Nanobody design against the Acidisphaera copper chaperone PCu(A)C

Target, PCu(A)C: MTVRPRFRQVRGRAARALFATGAAALIGTAALAAEPGLTVTDGWLRVIIAGRPAAGYFTVRNDGATPRVLNGARSPACGSLMLHRSTEAGGQERMEMVATATVPAHGTLRFTPGDYHLMCMQPTAAVRPGAKVPVTLTFADGGTVSGNFMVRGAKGQ

Starting nanobody, numbered sequentially along the chain: QVQLQESGGGLVQAGGSLRLSCTYSGQIKSRYPMGWFRQAPGKERETVATISSSGSSTQYADAVKGRFTISRDNAKDTVYLEMNSLKPEDTAVYYCASWYLGRGDDLYDNWGQGTQVTVSS

Backbone model:
Amino acid sequence: MTVRPRFRQVRGRAARALFATGAAALIGTAALAAEPGLTVTDGWLRVIIAGRPAAGYFTVRNDGATPRVLNGARSPACGSLMLHRSTEAGGQERMEMVATATVPAHGTLRFTPGDYHLMCMQPTAAVRPGAKVPVTLTFADGGTVSGNFMVRGAKGQ
Amino acid sequence: QVQLQESGGGLVQAGGSLRLSCTYSGQIKSRYPMGWFRQAPGKERETVATISSSGSSTQYADAVKGRFTISRDNAKDTVYLEMNSLKPEDTAVYYCASWYLGRGDDLYDNWGQGTQVTVSS
Repeated sequence: MTVRPRFRQVRGRAARALFATGAAALIGTAALAAEPGLTVTDGWLRVIIAGRPAAGYFTVRNDGATPRVLNGARSPACGSLMLHRSTEAGGQERMEMVATATVPAHGTLRFTPGDYHLMCMQPTAAVRPGAKVPVTLTFADGGTVSGNFMVRGAKGQ
Repeated sequence: QVQLQESGGGLVQAGGSLRLSCTYSGQIKSRYPMGWFRQAPGKERETVATISSSGSSTQYADAVKGRFTISRDNAKDTVYLEMNSLKPEDTAVYYCASWYLGRGDDLYDNWGQGTQVTVSS
């Protein structure tokens, strides 16, 4: 009577694939809340006379693969905080509000004197040389990035 | 200097309409962006609507989009705010303002005295 070994019980558990299905759905929702790839640096406000509008400047970097559209800003230290761009024509500097400014994919956007700036109208007493003021930048896709902006005076900084 | 004067405020029932006007004067009449701002009791002043110097570009606070319309007539030196479907939370003093870049990188603003808008429920 020859014996026959049976590796009959290949009832192995292949059920571990069921576990991966639930985790995938959850990951999609959590990724929507993050703002990866946007960084604001070198933020500052320029104040010449207390109580008059202050100008805001910064650099924002977009490490992402798609352009991001800046469409607003806010701060508790400003009655309003609006995007503007300055231009020169014929020896006169003109300032106009702008609705948006684009941060290129894998690029930067700079708000610098003589070009783009934030205009802080009706600044509070918190906007004084040597102080830091929180500023939040808002984007058309609903993203935000925040930084503390250093307040500088006209001359001595 | 630019001088600003608001008019057209008043008492109105919820769902009603008002039109605010802001006349401006001065040596540089049509070169400035302008806007309407409001301040409710116990709150900070906030932007309602803004308009470019030519009138070709406008922006609105989210709370008023679709209900309020800003416009300007540079021939009449006037900026308007048409307010429709008014709500009690629109109750505030409404201010007209203009702002400009002065020489030497200085930023300036000018404000009217304000006009009261009261929306009763």

All structures and binding outcomes here are computed predictions, not measurements.

1. Following R31D and W99M, the complex showed greatly impaired predicted binding, and the starting design remained the baseline. In the binder's CDR3, W99 had hydrogen-bonded to target H84 and nestled among M82, M95, M97 and M119, as well as M121, while CDR1 residue R31 only grazed target R94. The variant could not be placed reliably. Losing the broad indole ring was the likelier cause, though neither replacement was tested alone.

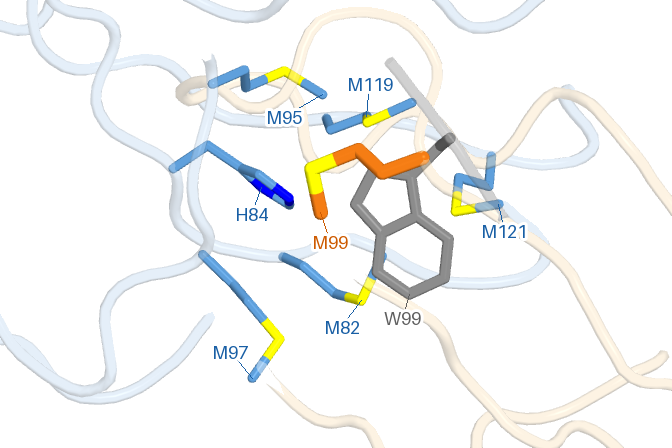
W99M overlaid on the baseline pose near target H84, M97 and M121, with the old side chain gray, the new one orange and target residues blue. Here and below, any dashes link polar atoms that lie close in one sampled model; the description keeps to bonds found in a majority of the models.

2. W99L with D106Y: a far worse binder in the prediction, with no dependable binding geometry. CDR3 residue D106 had rested against target I48. Leucine kept position 99 hydrophobic but offered neither a flat ring nor a donor for target H84. Hydrophobicity alone may therefore have been insufficient, although the tyrosine could also have done harm.

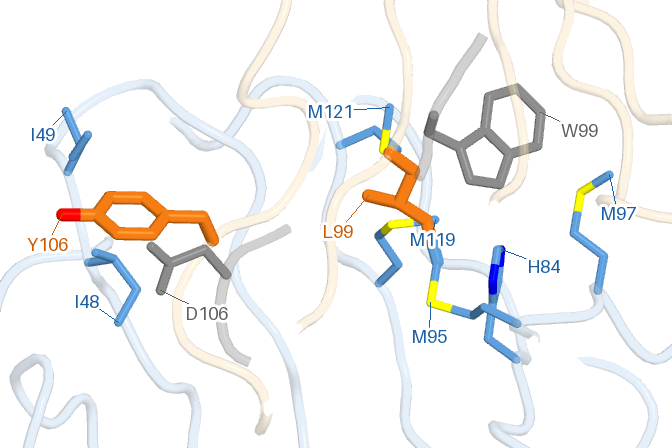
W99L and D106Y beside target I48, H84 and the nearby methionines.

3. The CDR3 replacements L101H and L107E sharply weakened modelled binding. Binder L101 had touched target E93 and M95, and L107 had lain against target P53, A55, M95 and M119. No trustworthy pose emerged. Polar groups, especially a charged glutamate, probably suited this mostly nonpolar patch poorly.

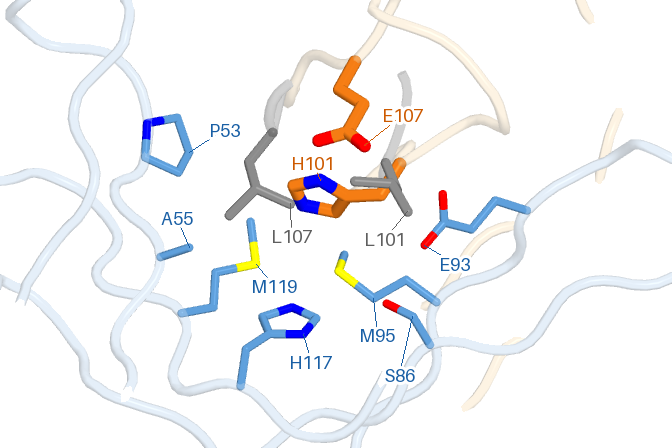
L101H and L107E overlaid on the baseline pose, with target P53, E93, M95 and M119.

4. Against the baseline, T50D with Q59L was predicted to make a much poorer binder. In CDR2, T50 had contacted target M97, and Q59 had hydrogen-bonded to the backbone of target V98. The variant's placement was uncertain. Either a charge beside methionine or the loss of the glutamine's hydrogen bond could have been responsible.

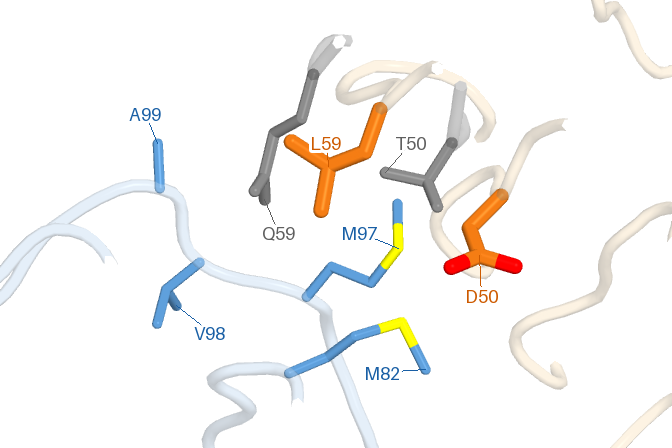
T50D and Q59L near target M82, M97 and V98.

5. The D109M variant was set against the baseline, and its predicted binding was about the same. This CDR3 position kept its contact with target P53 and now reached M121. The extra nonpolar contact brought no clear benefit, so the starting design stayed.

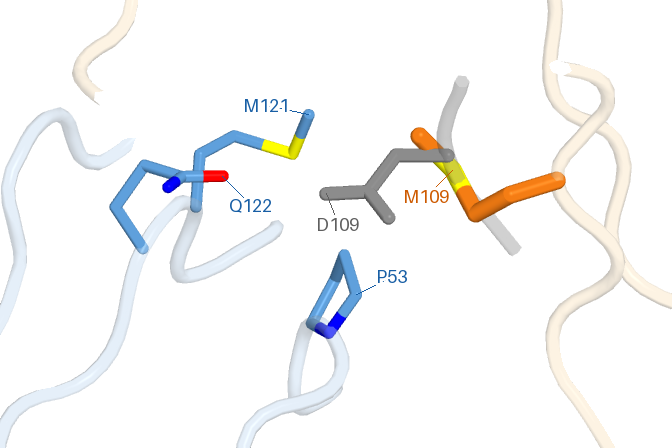
D109M with target P53, M121 and Q122.

6. For L101W with D105E, the computed verdict was beneficial, and the pair entered the baseline. Binder W101 retained the contacts with target E93 and M95, added R94 and H117, and hydrogen-bonded to S86. Binder D105 had sat near the like-charged target E93, whereas E105 lightly touched R46. Elsewhere, binder R31 gained a backbone hydrogen bond to target R94, and binder L107 traded target M95 for A54. Both the larger ring and eased repulsion were plausible contributors.

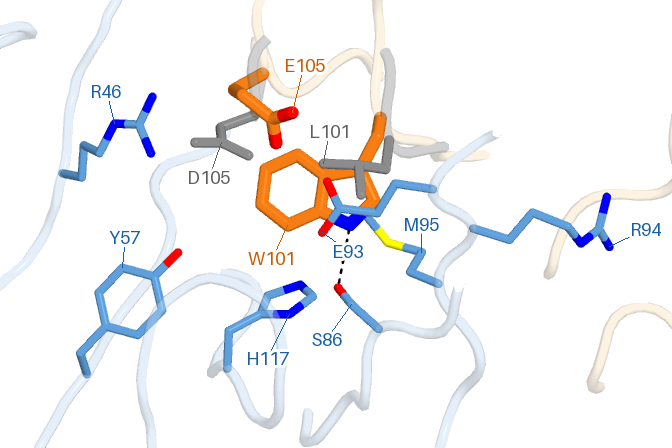
L101W and D105E among target R46, S86, E93, M95 and H117.

7. Following Y108Q and D109M, the complex showed improved predicted binding, and both were carried forward. In CDR3, Y108 had leaned on target R52, which glutamine only brushed. Position 109 contacted target P53 and M121 both before and after. Binder T47 gained a hydrogen bond to target S80, and binder Q59 and L107 reached target M97 and M95 respectively, while W99 lost target M82. The local contacts did not explain the gain, which may have reflected a resettling of the interface.

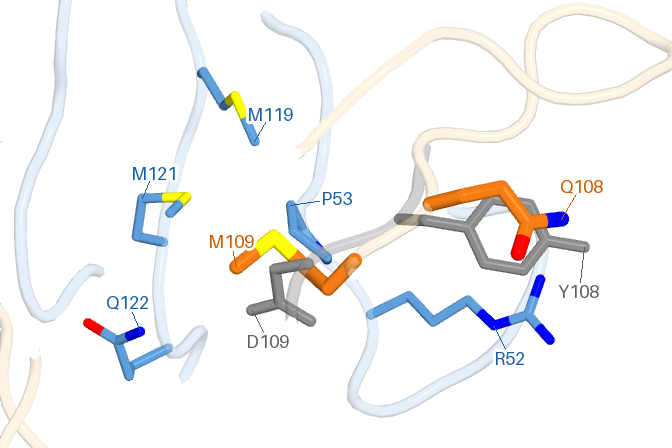
Y108Q and D109M beside target R52, P53 and M121.

8. E105D: essentially no change in expected binding, so E105 stayed. The binder's glutamate now formed a salt bridge with target R46, and aspartate preserved it despite lying near target E93. Either acid seemed adequate, which pointed to W101 as the main source of the gain in trial 6.

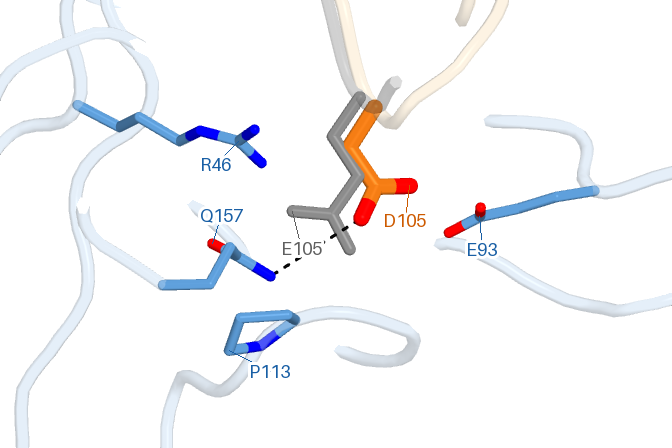
E105D with target R46, E93 and P113.

9. The CDR2 replacement T50F left predicted binding about as it was and was not kept. Phenylalanine maintained the threonine's contacts with target M82 and M97 and added M121, while binder R45 gained a backbone hydrogen bond to target Q122. However, binder F37 lost target M121 and binder Q59 lost target M97. The ring apparently redistributed packing without improving it.

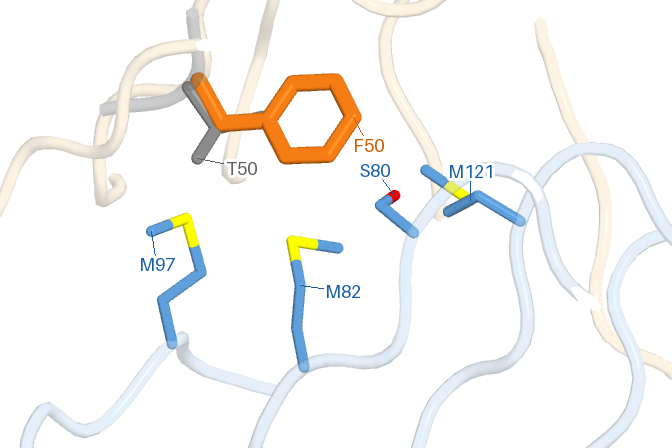
T50F among target M82, M97 and M121.

10. Against the baseline, W99R with Y100F was predicted to give a far poorer binder, with no reliable fit to the target. Binder W99 had hydrogen-bonded to target H84 and pressed against M97, M119 and M121, while Y100 scarcely met target M95. Arginine can donate hydrogen bonds, but burying its charge among methionines was probably costly. A contribution from Y100F could not be excluded.

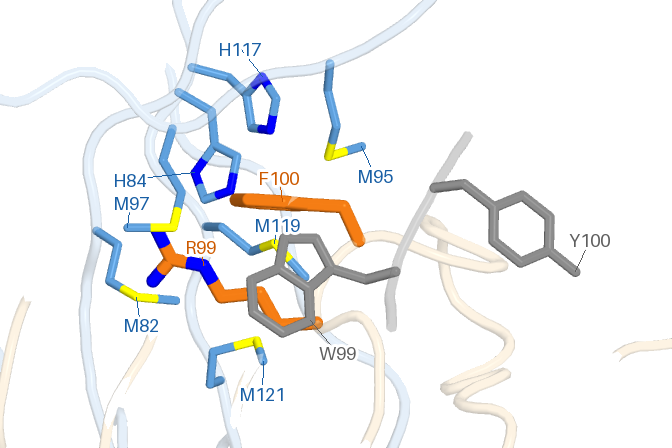
W99R and Y100F overlaid on the baseline pose, with target H84, M95, M97 and M119.

11. Set against the baseline, the L107P variant was markedly inferior in modelled binding. Leucine had covered target P53, A54, A55 and M95, but proline retained only P53. Binder W101 reached target A55 but lost its contact with E93 and its hydrogen bond to S86. Proline's constrained backbone may have distorted CDR3, spreading the damage beyond its own position.

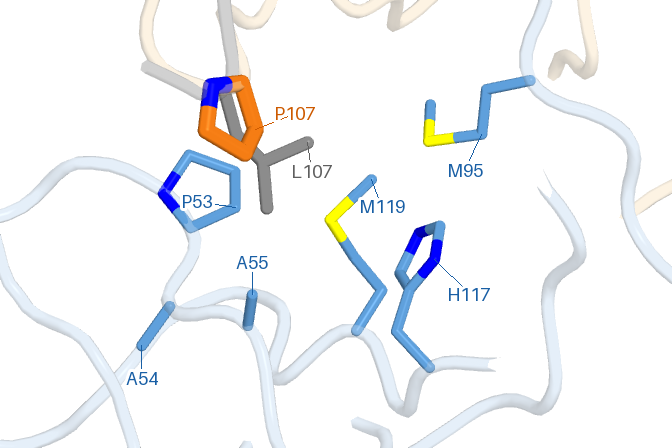
L107P near target P53, A54, A55 and M95.

12. For the W101L reversion, the computed verdict was detrimental. Leucine still touched target E93 and M95 but gave up H117 and the hydrogen bond to S86. Binder P33 and Q59 also lost target M97. This single replacement supported the value of tryptophan, probably for combining a wide surface with a hydrogen-bond donor.

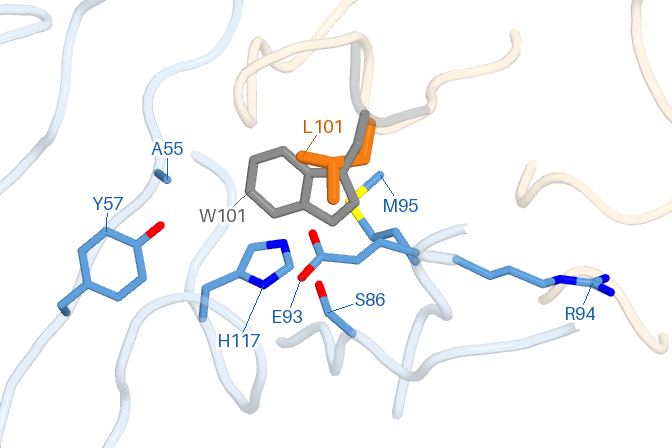
W101L with target S86, E93, M95 and H117.

13. Following S52L, predicted binding was severely impaired, and no convincing complex was obtained. The small CDR2 serine had made only glancing contact with target E96 and M97, which did not explain so large a loss. There may have been no room for a bulky leucine.

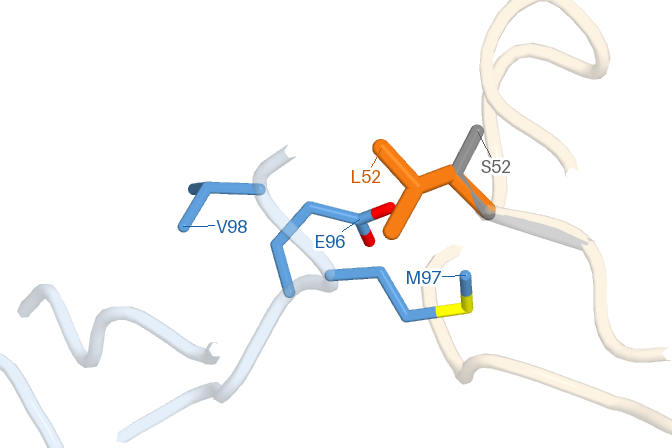
S52L overlaid on the baseline pose beside target E96, M97 and V98.

14. W101S: a worse binder by prediction. Serine kept target M95 but lost E93, H117 and the hydrogen bond to S86, and binder L107 slipped off target A54 and M95. New hydrogen bonds elsewhere, including binder E105 to target Y57, did not compensate. Serine's hydroxyl presumably lacked the reach to stand in for the indole.

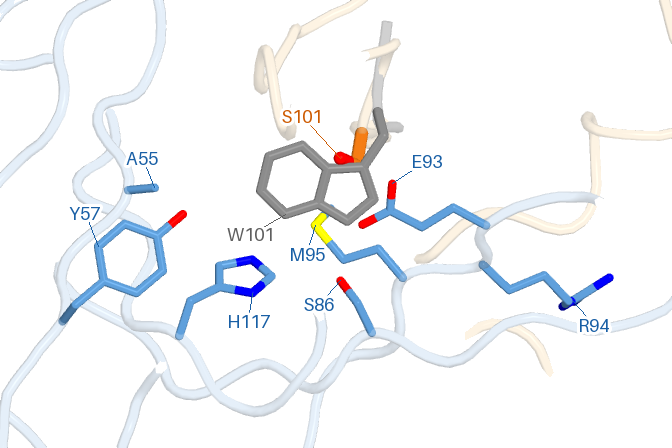
W101S with target Y57, S86, M95 and H117.

15. Together, S53G in CDR2 and E105G in CDR3 weakened expected binding. Position 53 kept its backbone hydrogen bond to target E96 but lost the side-chain one, and position 105 lost its salt bridge to target R46. Either loss, or the added flexibility of glycine, could have accounted for the decline.

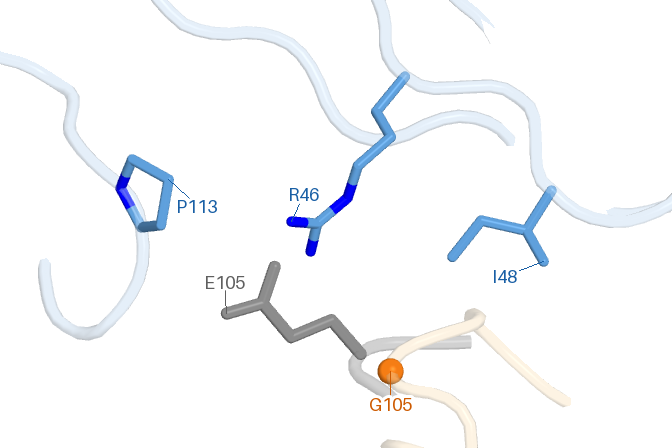
E105G near target R46, I48 and P113.

16. Against the baseline, L107A was predicted to make a better binder, and it was adopted. Alanine kept target P53, gave up A54, A55 and M95, and picked up M119, which binder W99 lost. Binder W101 gained contact with target R94, and binder R45 formed a backbone hydrogen bond to target Q122. A small nonpolar residue may have let its neighbors settle without proline's backbone constraint.

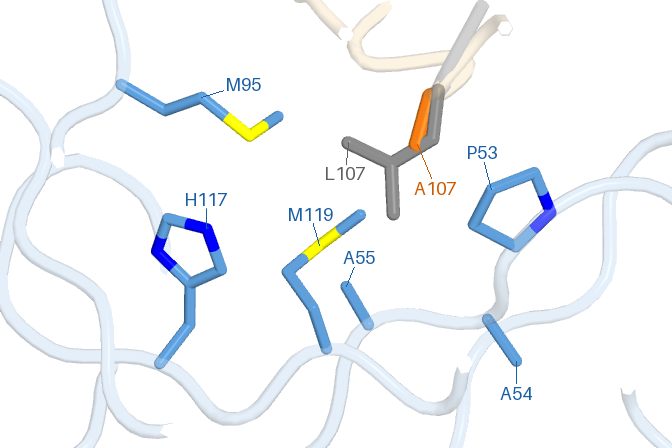
L107A among target P53, A55, M95 and M119.

The best design came from trial 16 and carried L101W, D105E, L107A, Y108Q and D109M. Its predicted binding was far better than that of the starting design, and its interface was modelled with confidence.

Final nanobody: QVQLQESGGGLVQAGGSLRLSCTYSGQIKSRYPMGWFRQAPGKERETVATISSSGSSTQYADAVKGRFTISRDNAKDTVYLEMNSLKPEDTAVYYCASWYWGRGEDAQMNWGQGTQVTVSS

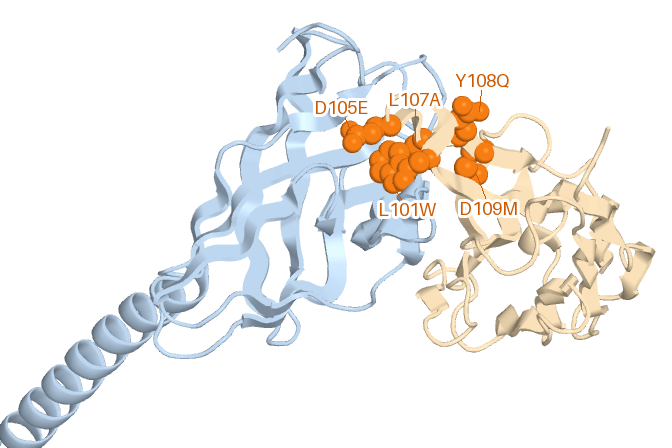
The final complex, with the target pale blue, the binder pale orange and side chains that differ from the start as orange spheres.

Overall, the predictions favored two CDR3 tryptophans against the target's methionine-rich strands, with W99 hydrogen-bonded to target H84 and W101 to target S86. The evidence was direct for W101, whereas W99 was only ever replaced alongside another residue. Around them, the preferred binder had alanine at 107 against target P53 and M119, and either acid at 105 facing target R46. Binder Q108 and M109 helped as a pair, although M109 alone had been neutral in the starting design. In CDR2, threonine or phenylalanine at 50 suited target M82 and M97, and the serines at 52 and 53 remained beside target E96.

The predictions argued against shrinking binder W101, placing proline at 107 or placing leucine at 52. With less certainty, since these came in pairs, they also disfavored charges at 50, 99 or 107 and glycines at 53 and 105. Extra contacts at a single position were a poor guide to predicted binding: T50F added packing to no effect, while L107A gave some up and did better.